Substitutions in a nanobody against glutathione transferase

Target, glutathione transferase: MLTVHHLNNSRSQRVLWLLEELGVPYEIARYQRQPDMRAPKELRAIHPLGKSPVITDNGNTIAESGAIIEYLIATYGNGRLIPPPNTPERLRFTYWLHYAEGSAMQPLLLKLLFTLMPKRAPALLRPLVRKVSNQALTALVNPQLKQHMDYWEGELAKSEWFAGNEFTAADIQMSFPLEAAQARGGLEQGHPRAMAFLERIHARPAYARALEKGGPYQVGR

Starting nanobody (the binder), numbered sequentially along its chain: EVQLVESGGGLVQAGGSLRLSCAASGSDLGFSNNRWYRQAPGKQRELVASIILSGITVYVDSVKGRFTISRDNAENTLYLQMNSLKPEDTAVYYCWDEIALLPGVHYWGQGTQVTVSS

Modelled complex:
């Protein structure tokens, strides 16, 4: 039985969304976050790092959203949501699948770090920490994030979807970096095609179903 | 240190409205998935509404059309507008914050009481 081991809704939402797009039957094993913190220990029994997303299927345990997506498409996709082999679109698909976690997320995580540092500093040090953090954001982080957002906009000018003119699992994988950039990266400024991309994916019925299934909090029942 | 402080609860007559606020410190709601939960006496804590990182909202059926979750990133504050209140809405309401980029990192508020009289 295909089981999605769901600790949180953030990154495993893409796996749930893929499964809804494919129409694959699956179970969700939710790990309840009680004050005693036992749920993370049960998840560590599934995978040593205790992170989500993780799936179990046919005796295999698979972590990493990209690896999970590749496995699900190969096992259950029946040619859907992936370009044909030996095409330029297939190379672009592979590129974006790896780019999302390997390249797009880095400046977003740095932006989170430097945004949070002054908010978590002791009150007496907060003005100093804010000044240092803002320098890092201005000199390092924001220019890189803008470069990535401009790049996404340019690529979406060439095709409706990241791998080509067909919706694929590469678009599922890229959804999270774009959502994060919309939320805190300033994506709305000068990136109308990226914003339209987000509108298109958020309008998909499978996205809404995945959000409802991953969002409801009632574990086990 | 992350703190979520709910306010805006109280006693209200059925059919009335309340607006709950959740002021966040030590976190940045612009990077968050956020939720409101509620817990009635003798019942388990249940989801009421969710707003994810992208701003998309999800509601349980019992509150659809009556409640609106929203987030003001500039004020670092989460809101729940509750209209057409019913006695069944009586509960302690909890704010919940999860750092979307760091799954498994989440925080609870201490709750605010909402009491709806008939």
């Amino acid at each position: 039985m295909l089981t999605v081991h769901h600790l949180n809704n953030s990154r495993s939402q893409r796996v749930l969304w893929l499964l809804e797009e494919l129409g694959v039957p699956y179970e969700i094993a939710r790990y309840q976050r009680q004050p005693d913190m036992r749920a993370p220990k049960e998840l560590r029994a599934i995978h040593p790092l205790g992170k989500s997303p993780v799936i179990t299927d046919n005796g295999n345990t698979i972590a990493e959203s990209g690896a999970i997506i590749e496995y699900l498409i190969a096992t259950y996709g029946n040619g859907r949501l992936i370009p044909p082999p030996n095409t330029p679109e297939r190379l672009r698909f592979t590129y974006w699948l790896h780019y999302a976690e390997g390249s797009a997320m880095q400046p977003l995580l740095l932006k989170l770090l430097f945004t949070l540092m002054p908010k978590r500093a002791p009150a007496l040090l907060r003005p100093l920490v804010r000044k240092v953090s803002n320098q890092a954001l201005t000199a390092l982080v924001n220019p890189q994030l803008k470069q990535h957002m401009d790049y996404w906009e340019g690529e979406l000018a060439k095709s409706e979807w990241f791998a080509g003119n067909e919706f694929t699992a590469a678009d599922i994988q890229m959804s999270f970096p774009l959502e994060a950039a919309q939320a805190r990266g300033g994506l709305e400024q000068g990136h109308p095609r990226a914003m339209a991309f987000l509108e298109r994916i958020h309008a998909r019925p499978a996205y809404a179903r995945a959000l409802e299934k991953g969002g409801p909090y009632q574990v086990g029942r | 240190e992350v703190q979520l402080v709910e306010s805006g609860g109280g006693l209200v007559q059925a059919g009335g409205s309340l607006r709950l606020s959740c002021a966040a410190s030590g976190s940045d709601l612009g990077f968050s998935n956020n939720r409101w939960y509620r817990q009635a006496p003798g019942k388990q804590r249940e989801l009421v509404a969710s707003i994810i990182l992208s701003g998309i909202t999800v509601y349980v059926d019992s509150v659809k059309g009556r409640f609106t979750i929203s987030r003001d990133n500039a004020e670092n504050t989460l809101y729940l507008q509750m209209n057409s209140l019913k006695p069944e809405d009586t509960a302690v309401y909890y704010c919940w914050d999860e750092i979307a980029l760091l799954p498994g990192v989440h925080y609870w508020g201490q709750g605010t009481q909402v009491t709806v009289s008939s």

The structures and all effects on binding described here are computed predictions, plausible but never measured.

1. The first mutant combined G30→S in the binder's CDR1 with H106→N in CDR3. G30 had grazed target A183 and R184, and H106 had rested against target R33. The pair was predicted to be harmful, so the starting design remained the parent sequence. S30 gained a hydrogen bond to target R184, but N106 only brushed target N8, and binder L101 lost contact with target M105 and L109. Those hydrophobic losses may have outweighed the new bond.

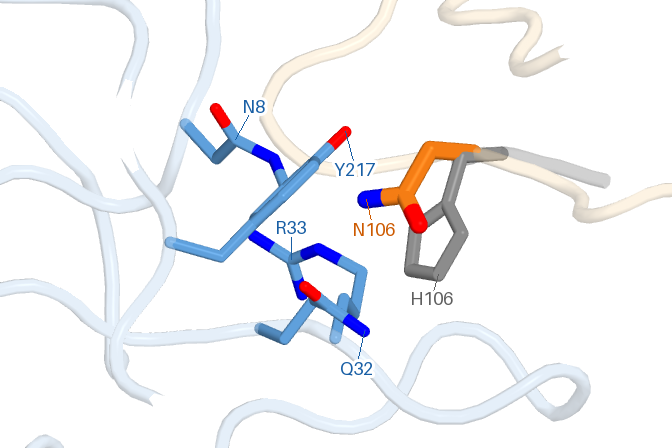
H106→N near target N8, R33 and Y217, with the old side chain gray, the new one orange and target residues blue. Only one of the repeated predictions is pictured each time, with dashes for its possible hydrogen bonds; the description keeps to bonds found in a majority of the models.

2. D28→F and I52→F introduced aromatic rings into CDR1 and CDR2. D28 had formed a salt bridge with target R184 and lain against T115 and K119, while I52 had contacted target L211. The prediction was that these substitutions were very harmful. No reliable binding arrangement emerged. Phenylalanine could not replace the salt bridge, and either ring may have been too bulky.

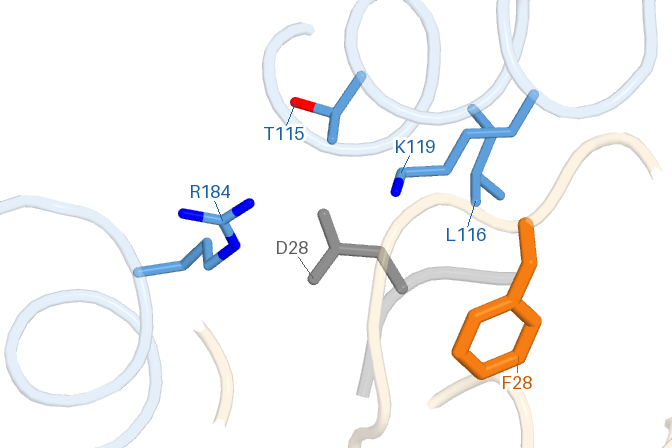
D28→F, superimposed on the parent's pose, with target T115, K119 and R184.

3. G30→V was paired with E98→T in CDR3. Both old residues had made only faint contact, G30 with target A183 and R184, and E98 with target N8, N9 and S10. This mutant was predicted to be very harmful, and its position on the target was uncertain. The slight original contacts did not explain this, although glycine may have allowed a loop shape that branched valine resisted.

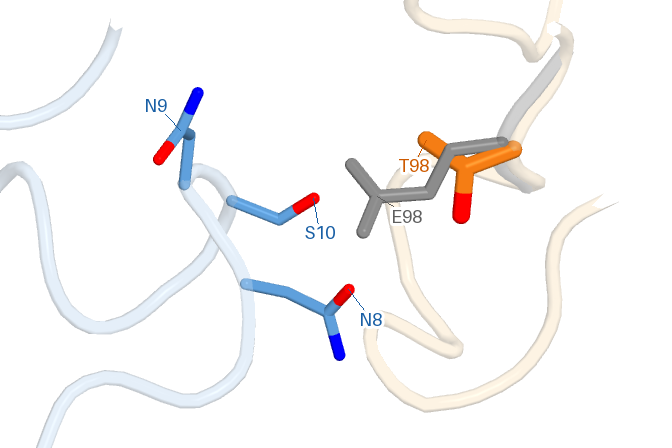
E98→T, superimposed on the parent's pose, beside target N8, N9 and S10.

4. F31→I and I56→L exchanged hydrophobic side chains in CDR1 and CDR2. F31 had nestled among target K111, L112, T115 and R184, and I56 among target H202, Y207 and L211. Together they were predicted to be highly harmful, leaving no dependable model of the complex. Side-chain shape, beyond hydrophobicity alone, probably mattered at one or both sites.

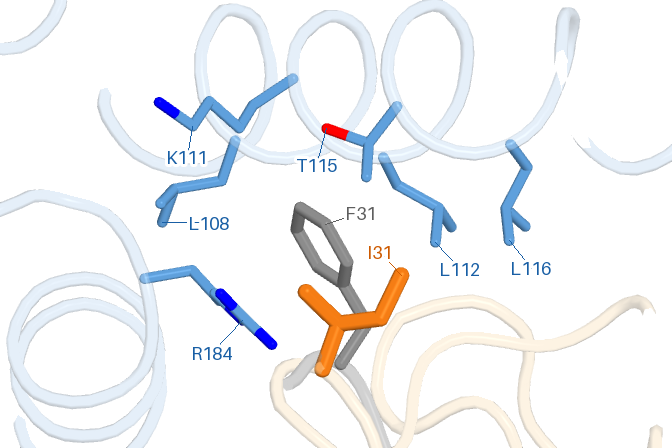
F31→I among target K111, L112, T115 and R184.

5. The next mutant carried F31→L, N33→F and L102→I. F31 had occupied the target patch around L112, which L102 also touched from CDR3, and N33 had lightly met target S10. A very harmful effect was predicted, with no trustworthy placement of the binder. Loss of the ring at 31 was again a suspect, but so was a new ring beside the polar target S10.

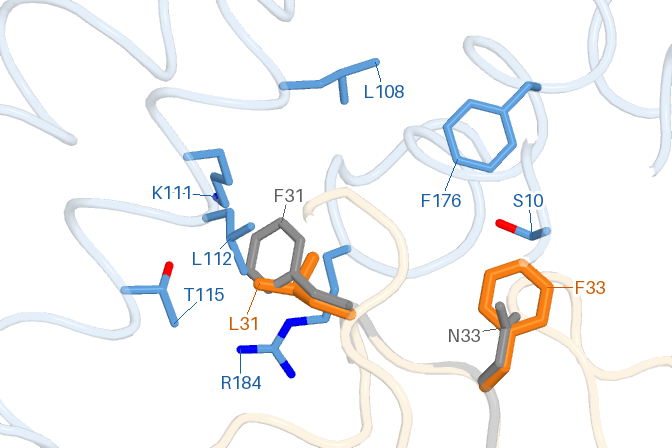
F31→L and N33→F with target S10, K111, L112, T115 and R184.

6. S27→G in CDR1 accompanied L53→Y in CDR2. S27 had skimmed target L116 and K119, whereas L53 had sat against target F176, A180 and A183. The combination was predicted to be severely harmful, and the binding geometry was unresolved. Tyrosine may have been too large and polar for that hydrophobic patch, or glycine may have loosened CDR1.

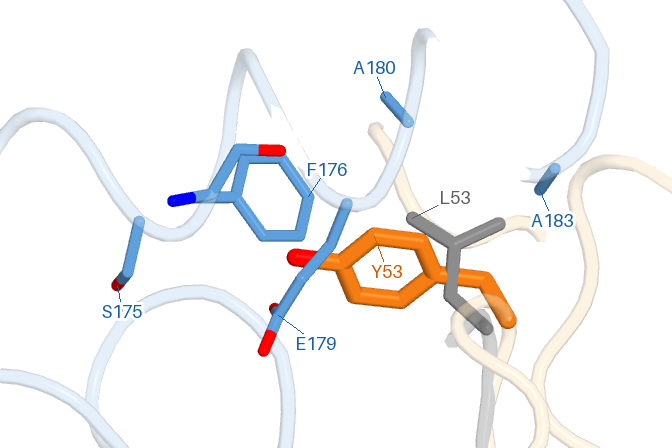
L53→Y, superimposed on the parent's pose, facing target F176, A180 and A183.

7. S27→N and H106→D altered a residue at the edge of target L116 and K119 and another that had leaned on target R33. They were predicted to be helpful, and this mutant became the parent sequence. N27 hydrogen-bonded to target R120, while D106 only grazed target N8. The new bond was a plausible source of the gain, though added negative charge near target R33 may also have contributed.

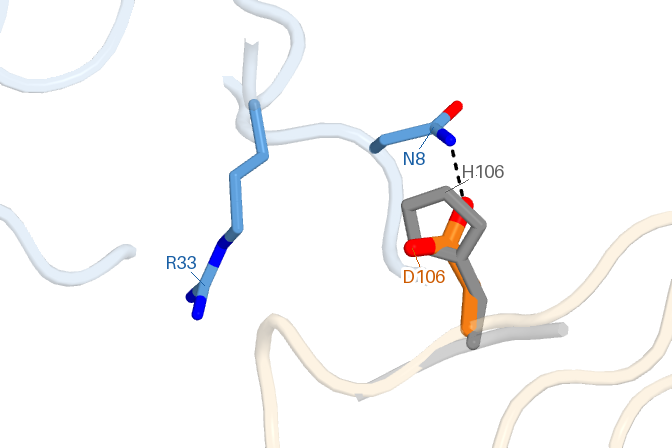
H106→D near target N8 and R33.

8. N33→D in CDR1 was combined with V105→K in CDR3. In the current parent, N33 had hydrogen-bonded to target S10, and V105 had lacked any consistent contact. The prediction was helpful here, and both substitutions were carried forward. D33 kept the bond, and K105 reached target M37, although binder Y37 lost contact with target Y217, and binder L101 with target M105 and L109. This mixed exchange did not clearly explain the gain.

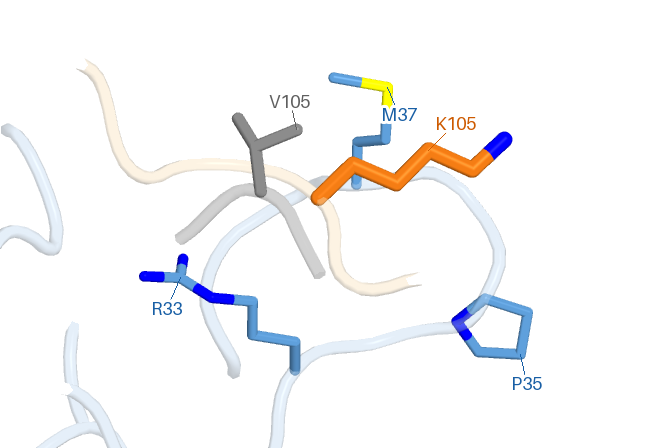
V105→K with target R33, P35 and M37.

9. G30→E and R35→D in CDR1 came with W96→L in CDR3. G30 had lain just within reach of target A183 and R184, R35 had hydrogen-bonded to target N8 and touched P216, and W96 had brushed target N8. The set was predicted to be very harmful. E30 contacted target R184, L96 met target R33, and D35 scarcely reached it. Binder D28 and D106 gained salt bridges, but binder F31 lost target K111, and binder G104 lost its backbone bond to target R33. The new charge pairs apparently could not compensate for disturbed loops or the missing tryptophan.

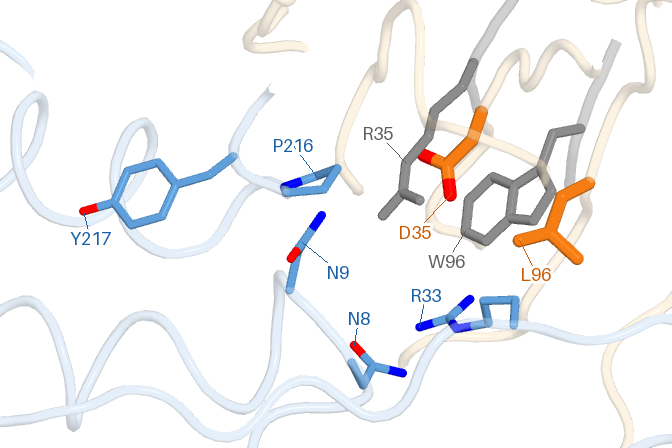
R35→D and W96→L near target N8, R33 and P216.

10. R35→G was tested with P103→D and G104→S in CDR3. R35 had engaged target N8 and P216, P103 had touched target R11, and the G104 backbone had bonded to target R33. Predicted to be helpful, these substitutions entered the parent sequence. G35 made no lasting contact, so the arginine's bonds were dispensable in this combination. D103 formed a salt bridge with target R33 and lay against K51, S104 kept the backbone bond, and binder D33 bonded to target N9. Removing a positive charge and adding a negative one probably suited this basic region of the target.

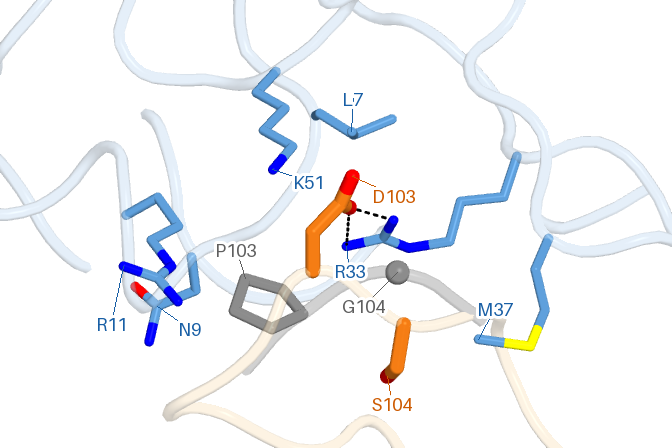
P103→D and G104→S with target R11, R33 and K51.

11. D33→F and L101→F replaced a residue bonded to target N9 and a CDR3 leucine lodged among target M105, L108, L109 and A180. The outcome was predicted to be very harmful. F33 lay against target N9 and S10 without the hydrogen bond, and binder E98 lost its salt bridge to target R33. F101 kept the leucine's contacts and added target R11, L112 and F176. Broader contact evidently did not ensure a better fit, perhaps because polar interactions were sacrificed.

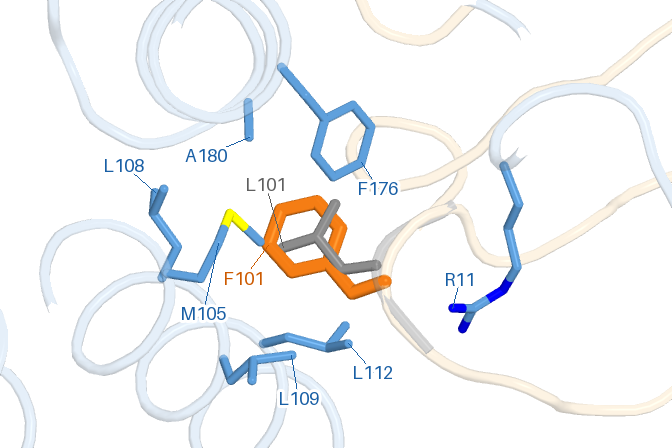
L101→F among target M105, L108, L109, L112, F176 and A180.

12. G26→R and I99→K added positive charges to CDR1 and CDR3. The G26 backbone had bonded to target R120, and I99 had rested on target L112. These were predicted to be strongly harmful. R26 made further contact with target R120 but came near the like-charged R126, while K99 hardly reached target L112 and L116. Binder N27 and D33 lost their hydrogen bonds. Repulsion and weaker hydrophobic packing were both likely costs.

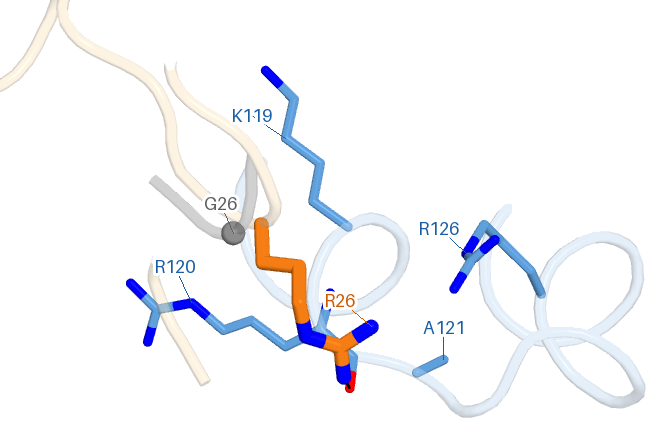
G26→R near target K119, R120 and R126.

13. F31→L was combined with Y107→K in CDR3. F31 had contacted target K111, L112, T115 and R184, while Y107 had only glanced off target R120. The pair was predicted to be very harmful, and no credible complex was obtained. The recurring pattern suggested a need for the ring at 31, although lysine near target R120 may also have been unfavorable.

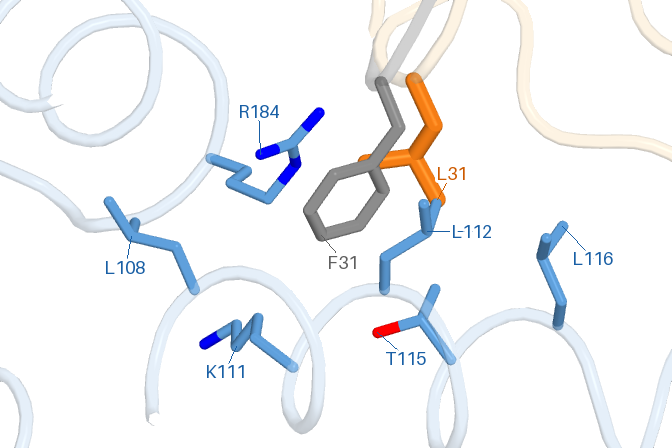
F31→L with target K111, L112, T115 and R184.

14. D28→L and D106→L replaced two acids with leucine. D28 had paired with target R184 and touched T115 and K119, and D106 had been in slight contact with target R33. The predicted effect was very harmful. L28 spread over target T115, L116, K119 and R184, and L106 met target M37 and Y217. This extra packing probably could not make up for the lost salt bridge and negative charge.

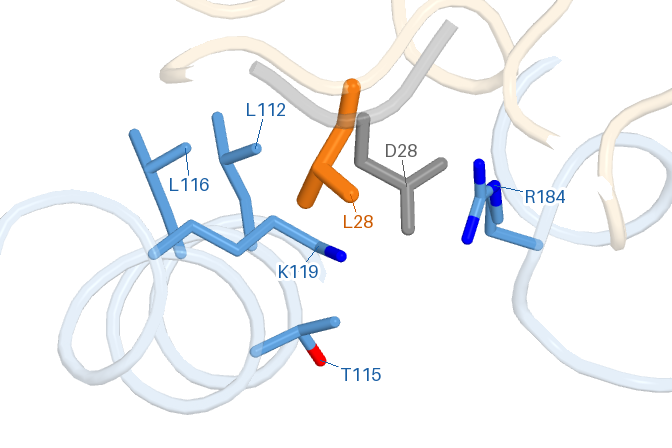
D28→L beside target T115, L116, K119 and R184.

15. This mutant contained F31→I, S54→R in CDR2, and Y107→H. F31 had filled its site beside target L112, S54 had touched target E179, and Y107 had grazed target R120. It was predicted to be highly harmful. R54 gained a salt bridge to target E179 and a hydrogen bond to Y207, and H107 remained peripheral. However, I31 no longer reached target K111 or T115, and binder N27 and D28 lost their bonds to target R120 and R184. The smaller residue at 31 may have unsettled CDR1.

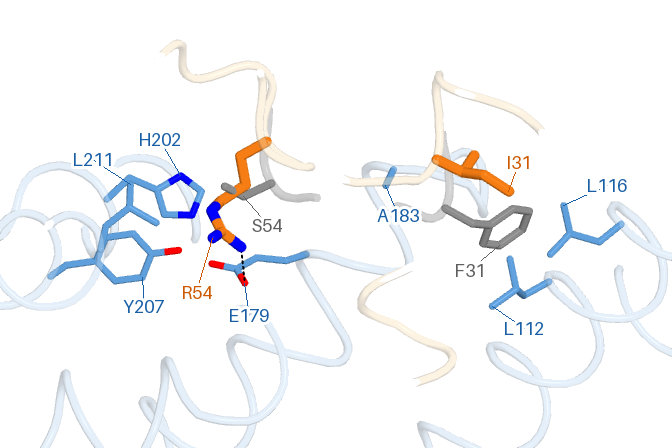
F31→I and S54→R with target L112, L116, E179 and Y207.

16. I56→Y, L101→P and D103→Y changed three well-engaged residues. I56 had contacted target H202, Y207 and L211, L101 the hydrophobic target pocket around L108, and D103 target R33 and K51. The substitutions were predicted to be very harmful, and the binder could not be placed reliably. Crowding at 56, a proline-constrained CDR3 or the missing salt bridge could each have been responsible.

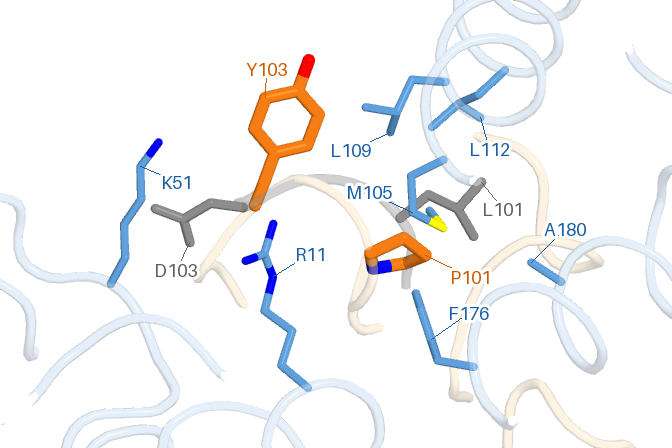
L101→P and D103→Y with target R11, K51, M105, L109 and A180.

17. S54→K was paired with S104→V. S54 had lain against target E179, and the S104 backbone had bonded to target R33. A very harmful result was predicted. V104 preserved that bond, and K54 contacted target E179, H202 and Y207. Meanwhile binder I56 lost target H202 and Y207, and binder V58 lost target L211, suggesting that the long lysine displaced its hydrophobic neighbors.

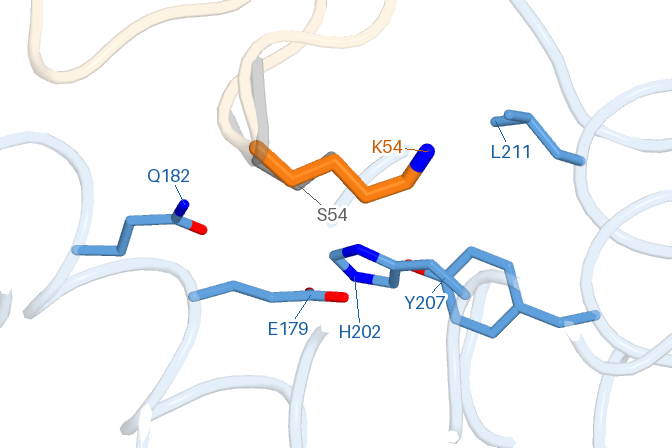
S54→K near target E179, H202, Y207 and L211.

18. S54→T and I56→L in CDR2 accompanied A100→W in CDR3. S54 had touched target E179, I56 target H202, Y207 and L211, and the A100 backbone had bonded to target S10. The mutant was predicted to be very harmful. T54 and L56 retained their partners, while W100 traded the backbone bond for contacts with target M105, L112 and F176. Binder N27 also lost its bond to target R120. The bulky tryptophan may have shifted the binder, though its effect was not isolated.

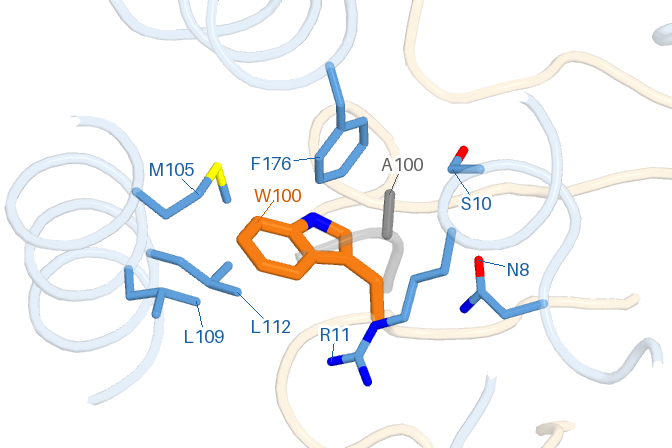
A100→W with target S10, M105, L112 and F176.

The best design was mutant 10, which carried S27→N, N33→D, R35→G, P103→D, G104→S, V105→K and H106→D. It had a confidently modelled interface and was predicted to be far better than the starting nanobody.

Its sequence: EVQLVESGGGLVQAGGSLRLSCAASGNDLGFSDNGWYRQAPGKQRELVASIILSGITVYVDSVKGRFTISRDNAENTLYLQMNSLKPEDTAVYYCWDEIALLDSKDYWGQGTQVTVSS

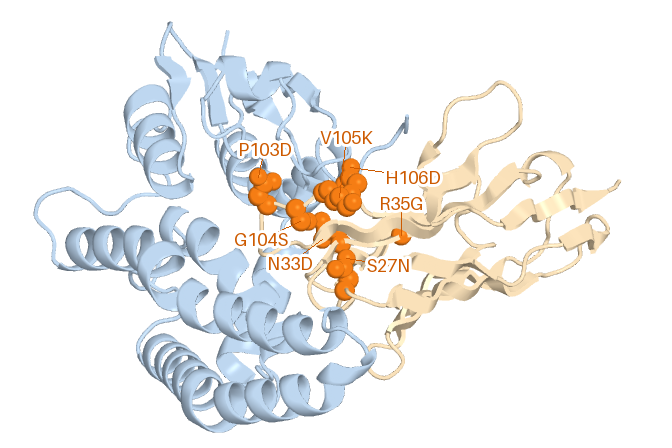
The final complex, with the target pale blue, the binder pale orange and side chains that differ from the start as orange spheres.

The predictions favored a binder with closely fitted hydrophobic side chains and acidic or polar residues around them. Binder F31 supplied an aromatic ring beside target K111, L112 and T115. In CDR3, the aliphatic I99, L101 and L102 covered the target surface formed by M105, L108, L109 and L112. In CDR2, L53 met target F176, A180 and A183, while I52, I56 and V58 gathered around target L211.

The favored polar contacts paired binder D28 with target R184, binder E98 and D103 with target R33, binder N27 with target R120, and binder D33 with target N9. Framework residues Y37, Q44, R45 and L47 added contacts along target Y217 to G220.

Because substitutions always came in groups, individual preferences remained inferences. The predictions favored keeping binder G30, S54 and A100 small. They disfavored aliphatic replacements for F31, aromatic rings at binder positions 33, 52, 53, 56 and 101, loss of the acids at 28 and 103, and positive charge near target R120 or L112. New contacts seldom made up for disturbing established ones.